# Antibody Fv mutations against a LuxR-related regulator

The target is a LuxR C-terminal-related transcriptional regulator from Gammaproteobacteria, possibly a single domain of it: IRDLFAPSSALLTHREKEILNKLRIGASNIEIARSLFISENTVKTHLYNLFKKIAVKNRTQAVSWANDNLRR

The starting Fv, numbered sequentially along each chain: VH: QVHLVQSGAEVKKPGASVKVSCKASGYTSTDYGMHWVRQAPGQRLEWMGWIFINTGNTRYSQKFQDRVTITRDTSASTAYMELSSLRSEDTAVYYCALLGDGTEHNYAEIWGQGTMVTVSS VL: DIVMTQSPDSLAVSLGERATINCKSSQNLLREYLDEHLLAWYQQKPGQPPKLLFYWAYNRASGVPDRFSGSGSGTDFTLTISSLQAEDVAVYYCHQDLVYDVTFGGGTKVEIK

Predicted complex (target, then binder):
Amino acid sequence: IRDLFAPSSALLTHREKEILNKLRIGASNIEIARSLFISENTVKTHLYNLFKKIAVKNRTQAVSWANDNLRR
Amino acid sequence: QVHLVQSGAEVKKPGASVKVSCKASGYTSTDYGMHWVRQAPGQRLEWMGWIFINTGNTRYSQKFQDRVTITRDTSASTAYMELSSLRSEDTAVYYCALLGDGTEHNYAEIWGQGTMVTVSS
Amino acid sequence: DIVMTQSPDSLAVSLGERATINCKSSQNLLREYLDEHLLAWYQQKPGQPPKLLFYWAYNRASGVPDRFSGSGSGTDFTLTISSLQAEDVAVYYCHQDLVYDVTFGGGTKVEIK
Repeated sequence: IRDLFAPSSALLTHREKEILNKLRIGASNIEIARSLFISENTVKTHLYNLFKKIAVKNRTQAVSWANDNLRR
Repeated sequence: QVHLVQSGAEVKKPGASVKVSCKASGYTSTDYGMHWVRQAPGQRLEWMGWIFINTGNTRYSQKFQDRVTITRDTSASTAYMELSSLRSEDTAVYYCALLGDGTEHNYAEIWGQGTMVTVSS
Repeated sequence: DIVMTQSPDSLAVSLGERATINCKSSQNLLREYLDEHLLAWYQQKPGQPPKLLFYWAYNRASGVPDRFSGSGSGTDFTLTISSLQAEDVAVYYCHQDLVYDVTFGGGTKVEIK
């Protein structure tokens, strides 16, 4: 399969890592927005781009990826 | 101003390959995706694949995955689409594009001018 | 692949009248983690590349006139031109953008009656 180049945690921005860590603890988009002092639309934009970078389709997959690729 | 400039028209015989280039000018980040889309005369738009310029990660349409290779050269700000084993039905205009899903920062509505590829015997 | 079906294939509308273009997808386009539908609308005039009209179903792209509107949800979506102008003669495409499965509809040609 031509898509063998999986992204690593080194390719994520600081903000993307912050958002992914909030997902790991079960935060909703609104809760993430409040905790990072950004709009919910900004959170959605980060999530959309982040999910494309790490090739996941939903929150469950994103959390699984984070557990495998980010430290605690 | 950001714009995408594609290589010129090509005429090919069946069985050959074609490699179309797409240079992004006025764009300083590598944090963007580039799509390749084609349109045969009178036909719908067909998505061929995508590459994330920063990582080189690619996604291919199931229809084209056996014949298409998408690459990039970040030092030249250029992406490439190569289609092999050409057939007459591959006659089309080929576009590179930043297809917008609406992000303010990276996915502006930008299309290359198109590259006509004609496959004839 | 997700199949995108547009109707009608062509549409003739008098200047100033409403044009309605329908798009159906074979799968629900809602992505719950965004609470957005991953559907876009494009306009394409002869000899030109497509131009984005709407992304995430309802979000207007820059420079798109107010007479255009997007609506619908799930699998059924509509692009409406409330008062057709001469410059709106074009082929209109819907487009889905799931992570691995990007497809376009067959297009709807809009003409002046």

Every structure here, and every gain, loss or tie, is a computed estimate rather than a measurement.

## CDR-L1 and CDR-L3

Candidate 1 is VL Y33G. In CDR-L1, Tyr33 rests against target Leu47, Phe51 and Arg59, and its backbone hydrogen-bonds to Asn29. The variant's predicted binding falls far short of the starting design's, so the start remains the incumbent. The complex cannot be modelled reliably. Glycine removes the ring and loosens the backbone, probably costing the loop its hold on a hydrophobic patch.

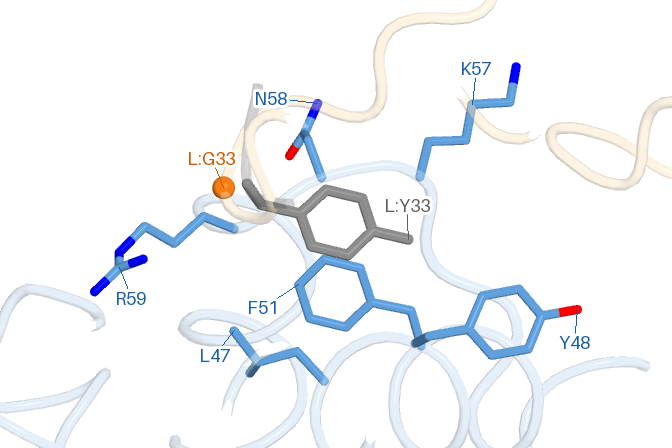
VL Y33G near target Leu47, Phe51 and Arg59, with the old side chain gray, the new one orange and target residues blue. In every panel, a dashed line is a polar contact in that particular model; the text counts only contacts that most of the models share.

Candidate 2 is VL Y100I, in CDR-L3. Tyr100 touches target Ala55 and Lys57 and hydrogen-bonds to the Ala55 backbone. Predicted target engagement improves, and this candidate becomes the incumbent. The Fv repositions, with Ile100 against target Lys52 and Lys53. VH Asp31, Trp50 and Phe52 reach target Thr13, Leu11 and Ala10 respectively, while VH Asp31 and Phe52 leave Lys53 and VH Thr55 leaves Leu11. The smaller, branched side chain may suit the lysines' hydrocarbon stems and let VH settle more favorably.

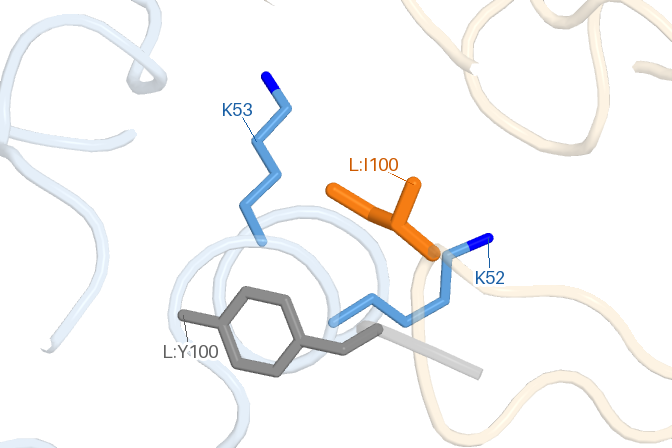
VL Y100I beside target Lys52 and Lys53, with the old binder superposed on the new pose.

Candidate 3 is VL Y33W. Tyr33 now lies against target Leu47, Phe51 and Lys57, still bonded to Asn29. In predicted binding, the advantage goes to the incumbent. Trp33 keeps Asn29, Leu47 and Phe51, adds Tyr48 and Asn58, and hydrogen-bonds to the Lys57 backbone. VL Asp97 gains a hydrogen bond to target Tyr48, but VL Arg31 loses Lys57 and VL Ile100 loses Lys52. The larger ring may make its contacts at its neighbors' expense.

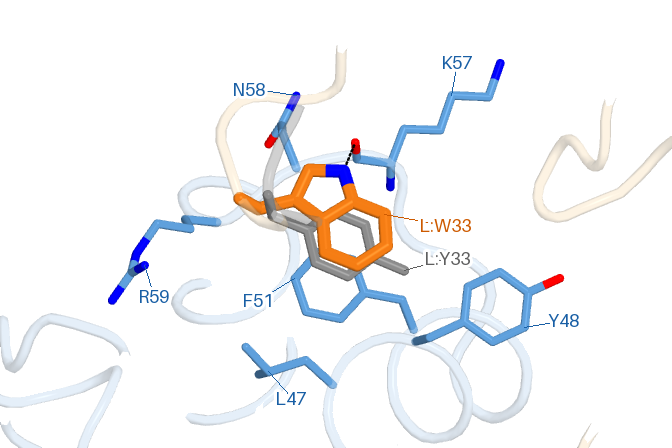
VL Y33W among target Leu47, Tyr48, Phe51, Lys57 and Asn58.

## The loops around target Tyr48

Candidate 4 combines VH W50Y and Y107Q with VL E36D and W56E. VH Trp50 touches target Leu11, and VH Tyr107 touches Tyr48. VL Glu36 forms a salt bridge with Lys44, and VL Trp56 covers Lys44 and Tyr48. With these mutations, predicted affinity falls sharply, and no dependable binding mode emerges. Replacing the rings beside Tyr48 with polar groups and shortening the salt-bridge partner are plausible causes, but they cannot be separated.

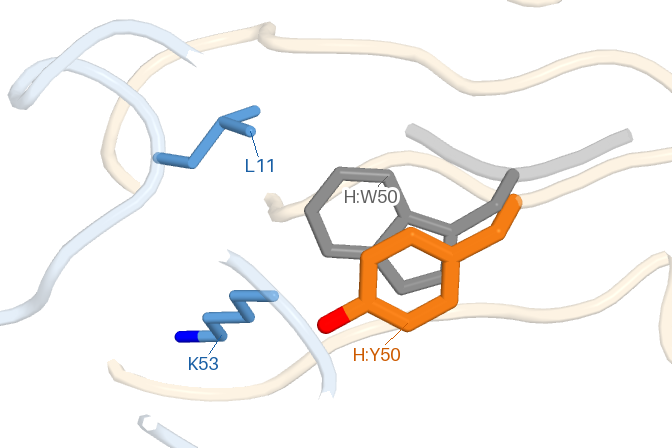
VH W50Y near target Leu11 and Lys53, with the variant superposed on the earlier pose.

Candidate 5 carries VH E104K and Y107G with VL Y33Q and I100Y. VH Glu104 contacts target His46, partly through a backbone hydrogen bond, and VH Tyr107 meets Tyr48. VL Tyr33 covers the Leu47 and Phe51 patch, and VL Ile100 meets Lys52 and Lys53. Predicted affinity is greatly reduced. In a rearranged complex, VH Lys104 only grazes target Thr45 and Gly107 holds nothing. VL Gln33 keeps Asn29 and Phe51 but loses Leu47, and Tyr100 returns to Ala55. The VH contacts gained in candidate 2 disappear, which fits the reversal at VL 100, though any of the mutations could contribute.

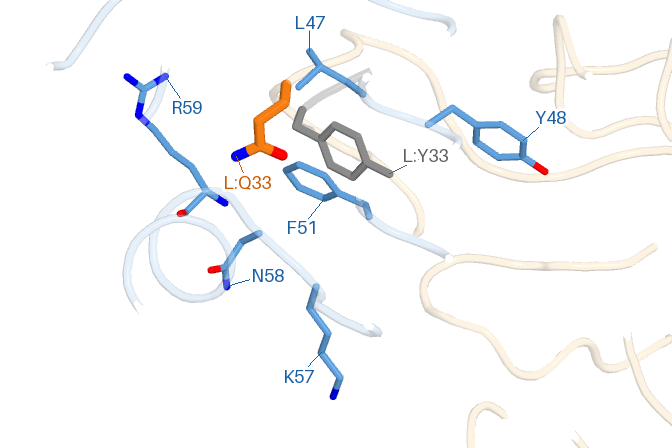
VL Y33Q near target Leu47, Phe51, Asn58 and Arg59.

Candidate 6 joins VH D31Y and Y107W to VL W56Q and D97W. VH Asp31 touches target Thr13, while VH Tyr107, VL Trp56 and VL Asp97 all meet Tyr48, with Trp56 also on Lys44. The variant is predicted to underperform the incumbent by a wide margin. Its placement is too uncertain to assign contacts, but adding and removing so much bulk around Tyr48 may spoil the fit.

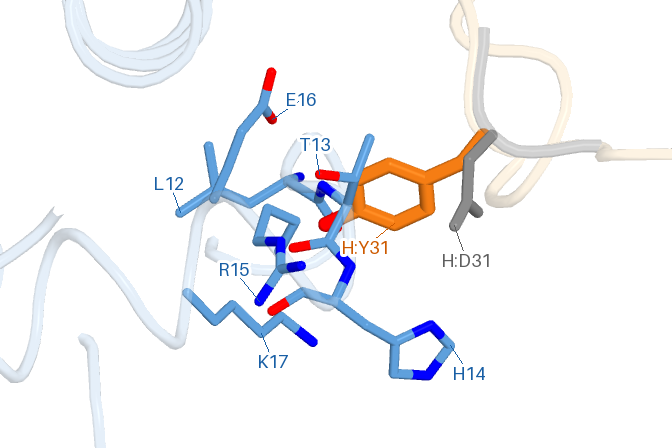
VH D31Y near target Thr13, His14 and Glu16, with the variant overlaid on the earlier pose.

Candidate 7 has VH D101T and H105L with VL Y33V and L38W. VH Asp101 brushes target Asn49, and VH His105 brushes Thr42 and Thr45. VL Tyr33 sits on its hydrophobic patch, and VL Leu38 sits against Tyr48. Computed engagement drops steeply, with no trustworthy arrangement of the complex. Valine may be too short to replace the ring, and tryptophan too large for the leucine's space.

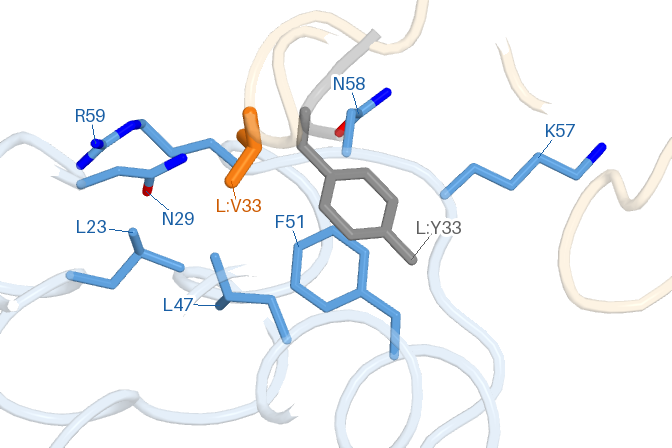
VL Y33V near target Asn29, Leu47, Phe51 and Lys57.

Candidate 8 pairs VH L99Y and Y107N with VL R31S and L98F. The VH Leu99 backbone hydrogen-bonds to target Lys52, and VH Tyr107 meets Tyr48. VL Arg31 lies against Lys57 despite their like charges, and VL Leu98 skims Lys52. The binding prediction strongly favors the incumbent. The variant finds no well-defined position, so the cause is open, although new rings near Lys52 could crowd the interface.

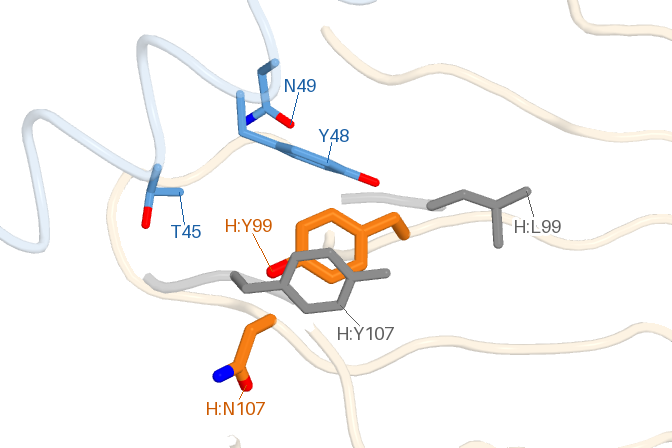
VH L99Y and Y107N near target Thr45, Tyr48 and Asn49.

## From target Leu11 to Lys57

Candidate 9 brings together VH D31G and VL R31M, D97E and L98Y. The original residues touch target Thr13, Lys57, Tyr48 and, lightly, Lys52, in that order. Predicted affinity falls. VL Glu97 hydrogen-bonds to target Tyr48 and Lys52, but VL Met31 hardly reaches Lys57, and VH Gly31 and VL Tyr98 make no lasting contact. As the Fv moves, CDR-H2 loses contacts with target Ala10 and Leu11, and VH Phe52 meets Lys53. The new polar bonds apparently do not repay the lost packing.

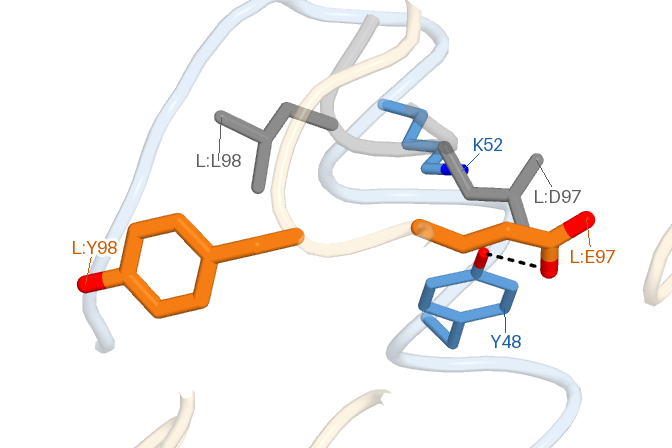
VL D97E and L98Y beside target Tyr48 and Lys52.

Candidate 10 makes VH F52H, N57V, D101I and E104D. In CDR-H2, Phe52 spans target Ala10 through Thr13, and Asn57 grazes Ala10 and Leu11. In CDR-H3, Asp101 brushes Asn49 and Glu104 holds His46. Predicted affinity is greatly improved, making this the incumbent.

VH His52 and Val57 both rest against target Leu11. Ile101 lies against Tyr48, its backbone hydrogen-bonding to Tyr48 and Asn49. Asp104 hydrogen-bonds to Thr42, while VH Thr103 takes over His46. VH Asp31 regains its Lys53 salt bridge but also nears the like-charged Glu16. VH Tyr107 leaves Tyr48, and VL Trp56 leaves Lys44. Exchanging marginal polar residues for branched hydrophobic ones beside Leu11 and Tyr48 is a reasonable explanation, but no single mutation can be credited.

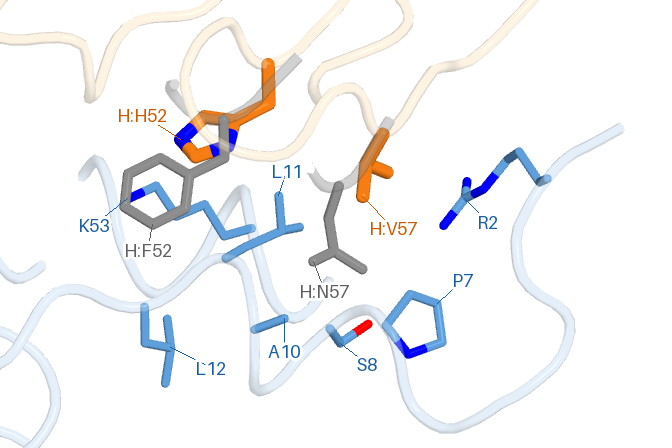
VH F52H and N57V near target Ala10, Leu11, Leu12 and Lys53.

Candidate 11 tries VL Y33W on this new background, where Tyr33 still contacts target Asn29, Leu47, Phe51 and Lys57. The variant's predicted binding trails the incumbent's. Trp33 adds Tyr48, Arg59 and a hydrogen bond to the Lys57 backbone. However, VL Arg31 again loses Lys57, and VH Asp104 loses its hydrogen bond to Thr42. As before, the bigger ring seems to disturb contacts elsewhere.

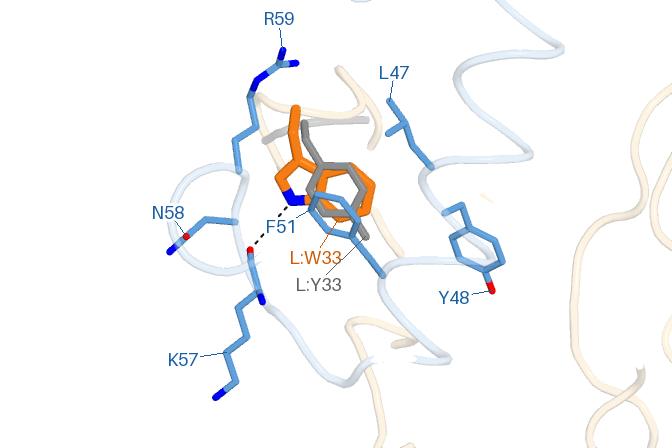
VL Y33W beside target Leu47, Tyr48, Phe51, Lys57 and Arg59.

Candidate 12 is VH D31N, in CDR-H1. Asp31 touches target Thr13 and sits between the attraction of Lys53 and the repulsion of Glu16. Predicted engagement is comparable to that of the incumbent, which stays. Asn31 keeps Thr13, and VL Trp56 regains target Lys44. Removing the charge ends both attraction and repulsion, which may roughly cancel.

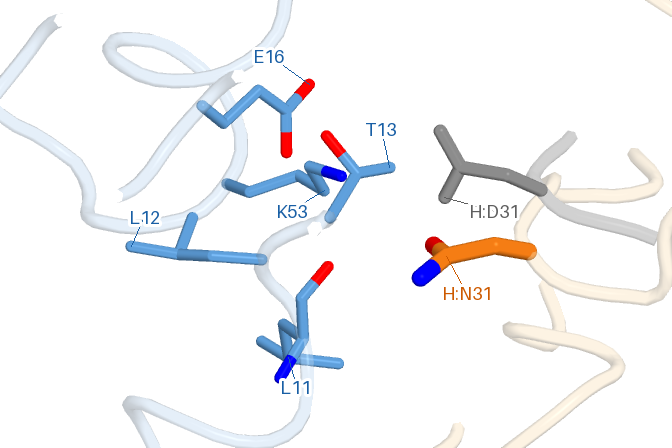
VH D31N near target Thr13, Glu16 and Lys53.

Candidate 13 is VH N54S, at a CDR-H2 position with no persistent target contact. The binding prediction is essentially a tie, and the incumbent is kept. Ser54 also stays clear of the target, which probably explains why this small polar exchange matters so little.

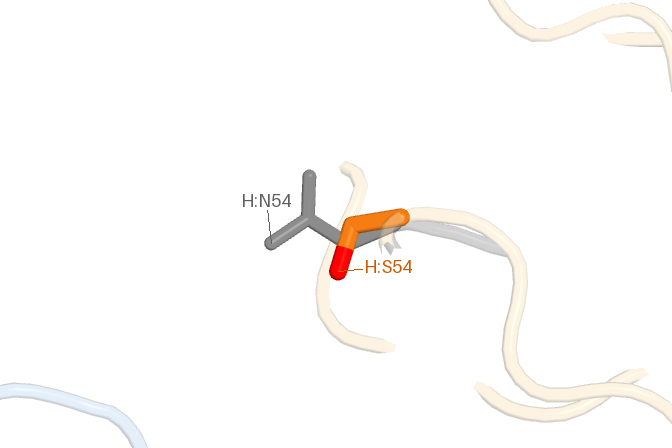
VH N54S, with no target residue close enough to draw.

## The VH loops and CDR-L1

Candidate 14 combines VH H52Q, T103Q and H105Q with VL R31H. VH His52 meets target Leu11, Thr103 meets His46, and His105 skims Asn41 and Thr45. VL Arg31 lies against Lys57. Predicted affinity falls a long way. The Fv reorients, and the glutamines make only glancing contacts, although VL His31 touches target Phe51 and Lys57. VH Asp31 trades its Lys53 salt bridge for His14, and VH Ile101 loses its hydrogen bond to Tyr48. Flexible glutamines may seat less well than the compact residues they replace.

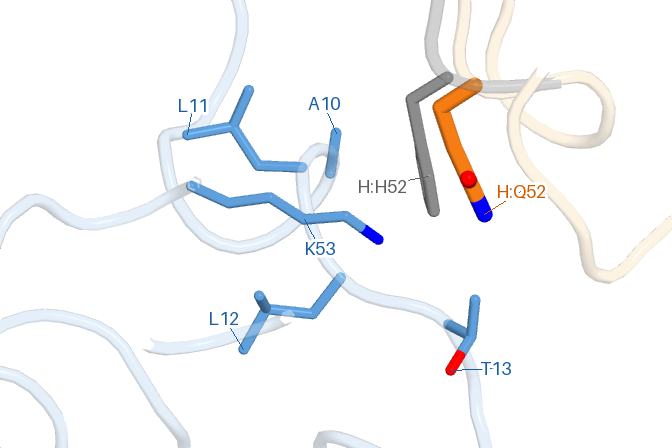
VH H52Q near target Ala10 through Thr13 and Lys53, with the old binder superposed on the new pose.

Candidate 15 carries VH T58E, R59Q and H105T with VL Y33F. VH Thr58 and Arg59 have no stable target contact, VH His105 skims Asn41 and Thr45, and VL Tyr33 occupies its usual patch. Predicted affinity is much reduced. VL Phe33 keeps target Asn29, Leu47 and Phe51 but exchanges Lys57 for Asn58, and the new VH residues stay off the target. CDR-H2 slides toward Lys52 and Lys53, taking VH His52 and Val57 off Leu11, and VH Ile101 loses its Tyr48 hydrogen bond. The local contacts do not explain this movement, so the missing hydroxyl cannot be singled out.

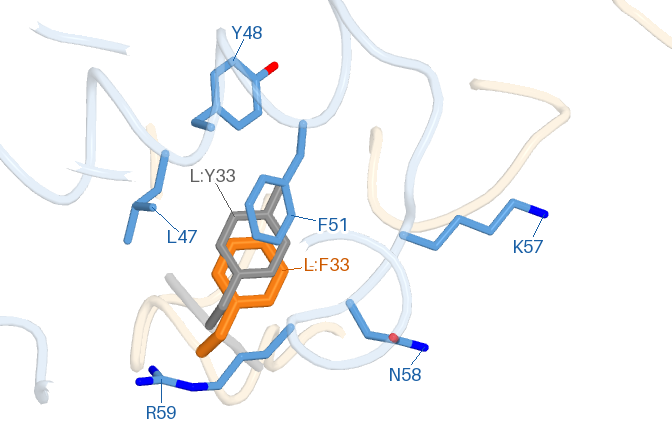
VL Y33F among target Leu47, Phe51, Lys57 and Asn58.

Candidate 16 joins VH G102S to VL R31F, Y33K and W56R. VH Gly102 brushes target Thr45 and Asn49. VL Arg31 meets Lys57, Tyr33 covers Leu47 and Phe51, and Trp56 meets Tyr48. The variant is predicted to bind far less well than the incumbent, and its docking is unresolved. Swapping aromatic rings for positive charges probably suits this hydrophobic, lysine-bordered surface poorly.

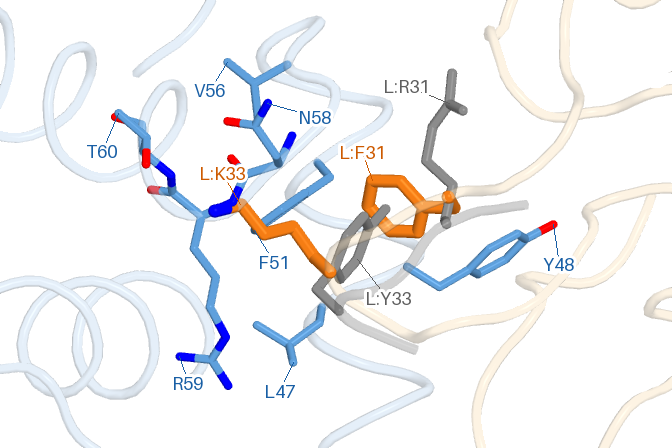
VL Y33K and R31F near target Leu47, Phe51 and Arg59, with the variant overlaid on the earlier pose.

Candidate 17 has VH H105G with VL Y33W, Y58S and V99T. VH His105 skims target Asn41 and Thr45. VL Tyr33 holds its patch, VL Tyr58 has no regular partner, and VL Val99 grazes Lys52. Computed engagement is far below the incumbent's. VL Trp33 keeps the tyrosine's partners and adds Asn58, while the other new residues make no lasting contact. The Fv moves, bringing CDR-H2 onto target Lys53, and CDR-H3 loses its Tyr48 and Thr42 hydrogen bonds and its His46 contact. Tryptophan was already unfavorable alone, and the other mutations may compound its effect.

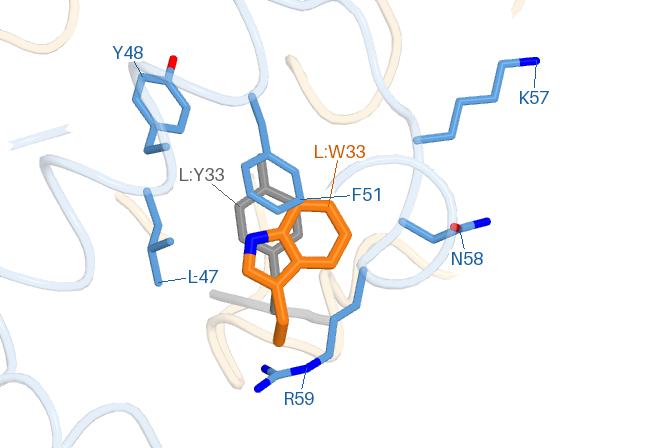
VL Y33W near target Leu47, Phe51, Lys57 and Asn58.

## The whole interface

The best design overall is candidate 10, which carries VL Y100I together with VH F52H, N57V, D101I and E104D. It is predicted to bind far better than the start, with a confidently modelled interface.

Its sequence: VH: QVHLVQSGAEVKKPGASVKVSCKASGYTSTDYGMHWVRQAPGQRLEWMGWIHINTGVTRYSQKFQDRVTITRDTSASTAYMELSSLRSEDTAVYYCALLGIGTDHNYAEIWGQGTMVTVSS VL: DIVMTQSPDSLAVSLGERATINCKSSQNLLREYLDEHLLAWYQQKPGQPPKLLFYWAYNRASGVPDRFSGSGSGTDFTLTISSLQAEDVAVYYCHQDLVIDVTFGGGTKVEIK

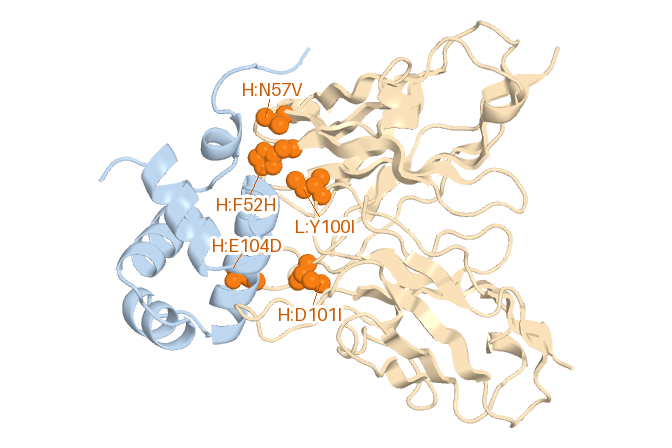
The final complex, with the target pale blue, the binder pale orange and side chains that differ from the start as orange spheres.

The predictions favor a binder that surrounds target Tyr48 with hydrophobic side chains, here VH Ile101 and VL Leu34, Leu38 and Trp56. Acidic residues complement the flanking lysines, VL Glu36 at Lys44 and VL Asp97 at Lys52. The Leu47 and Phe51 patch prefers tyrosine at VL 33 to either glycine or tryptophan, and VL 100 does better with isoleucine than tyrosine.

On the VH side, the favored design has His52, Thr55 and Val57 against target Leu11, Thr103 at His46, and a short hydrogen-bonding Asp104 at Thr42. The mutations among these are supported only as a set. VH 31 tolerates aspartate or asparagine, and VH 54 asparagine or serine.

The predictions argue against resizing the ring at VL 33, and against combinations that strip aromatic cover from Tyr48 without replacing it or that pull CDR-H2 off Leu11. Extra contacts at one position are a poor bargain when they loosen the other loops, especially CDR-H3's hold on target Thr42, His46 and Tyr48.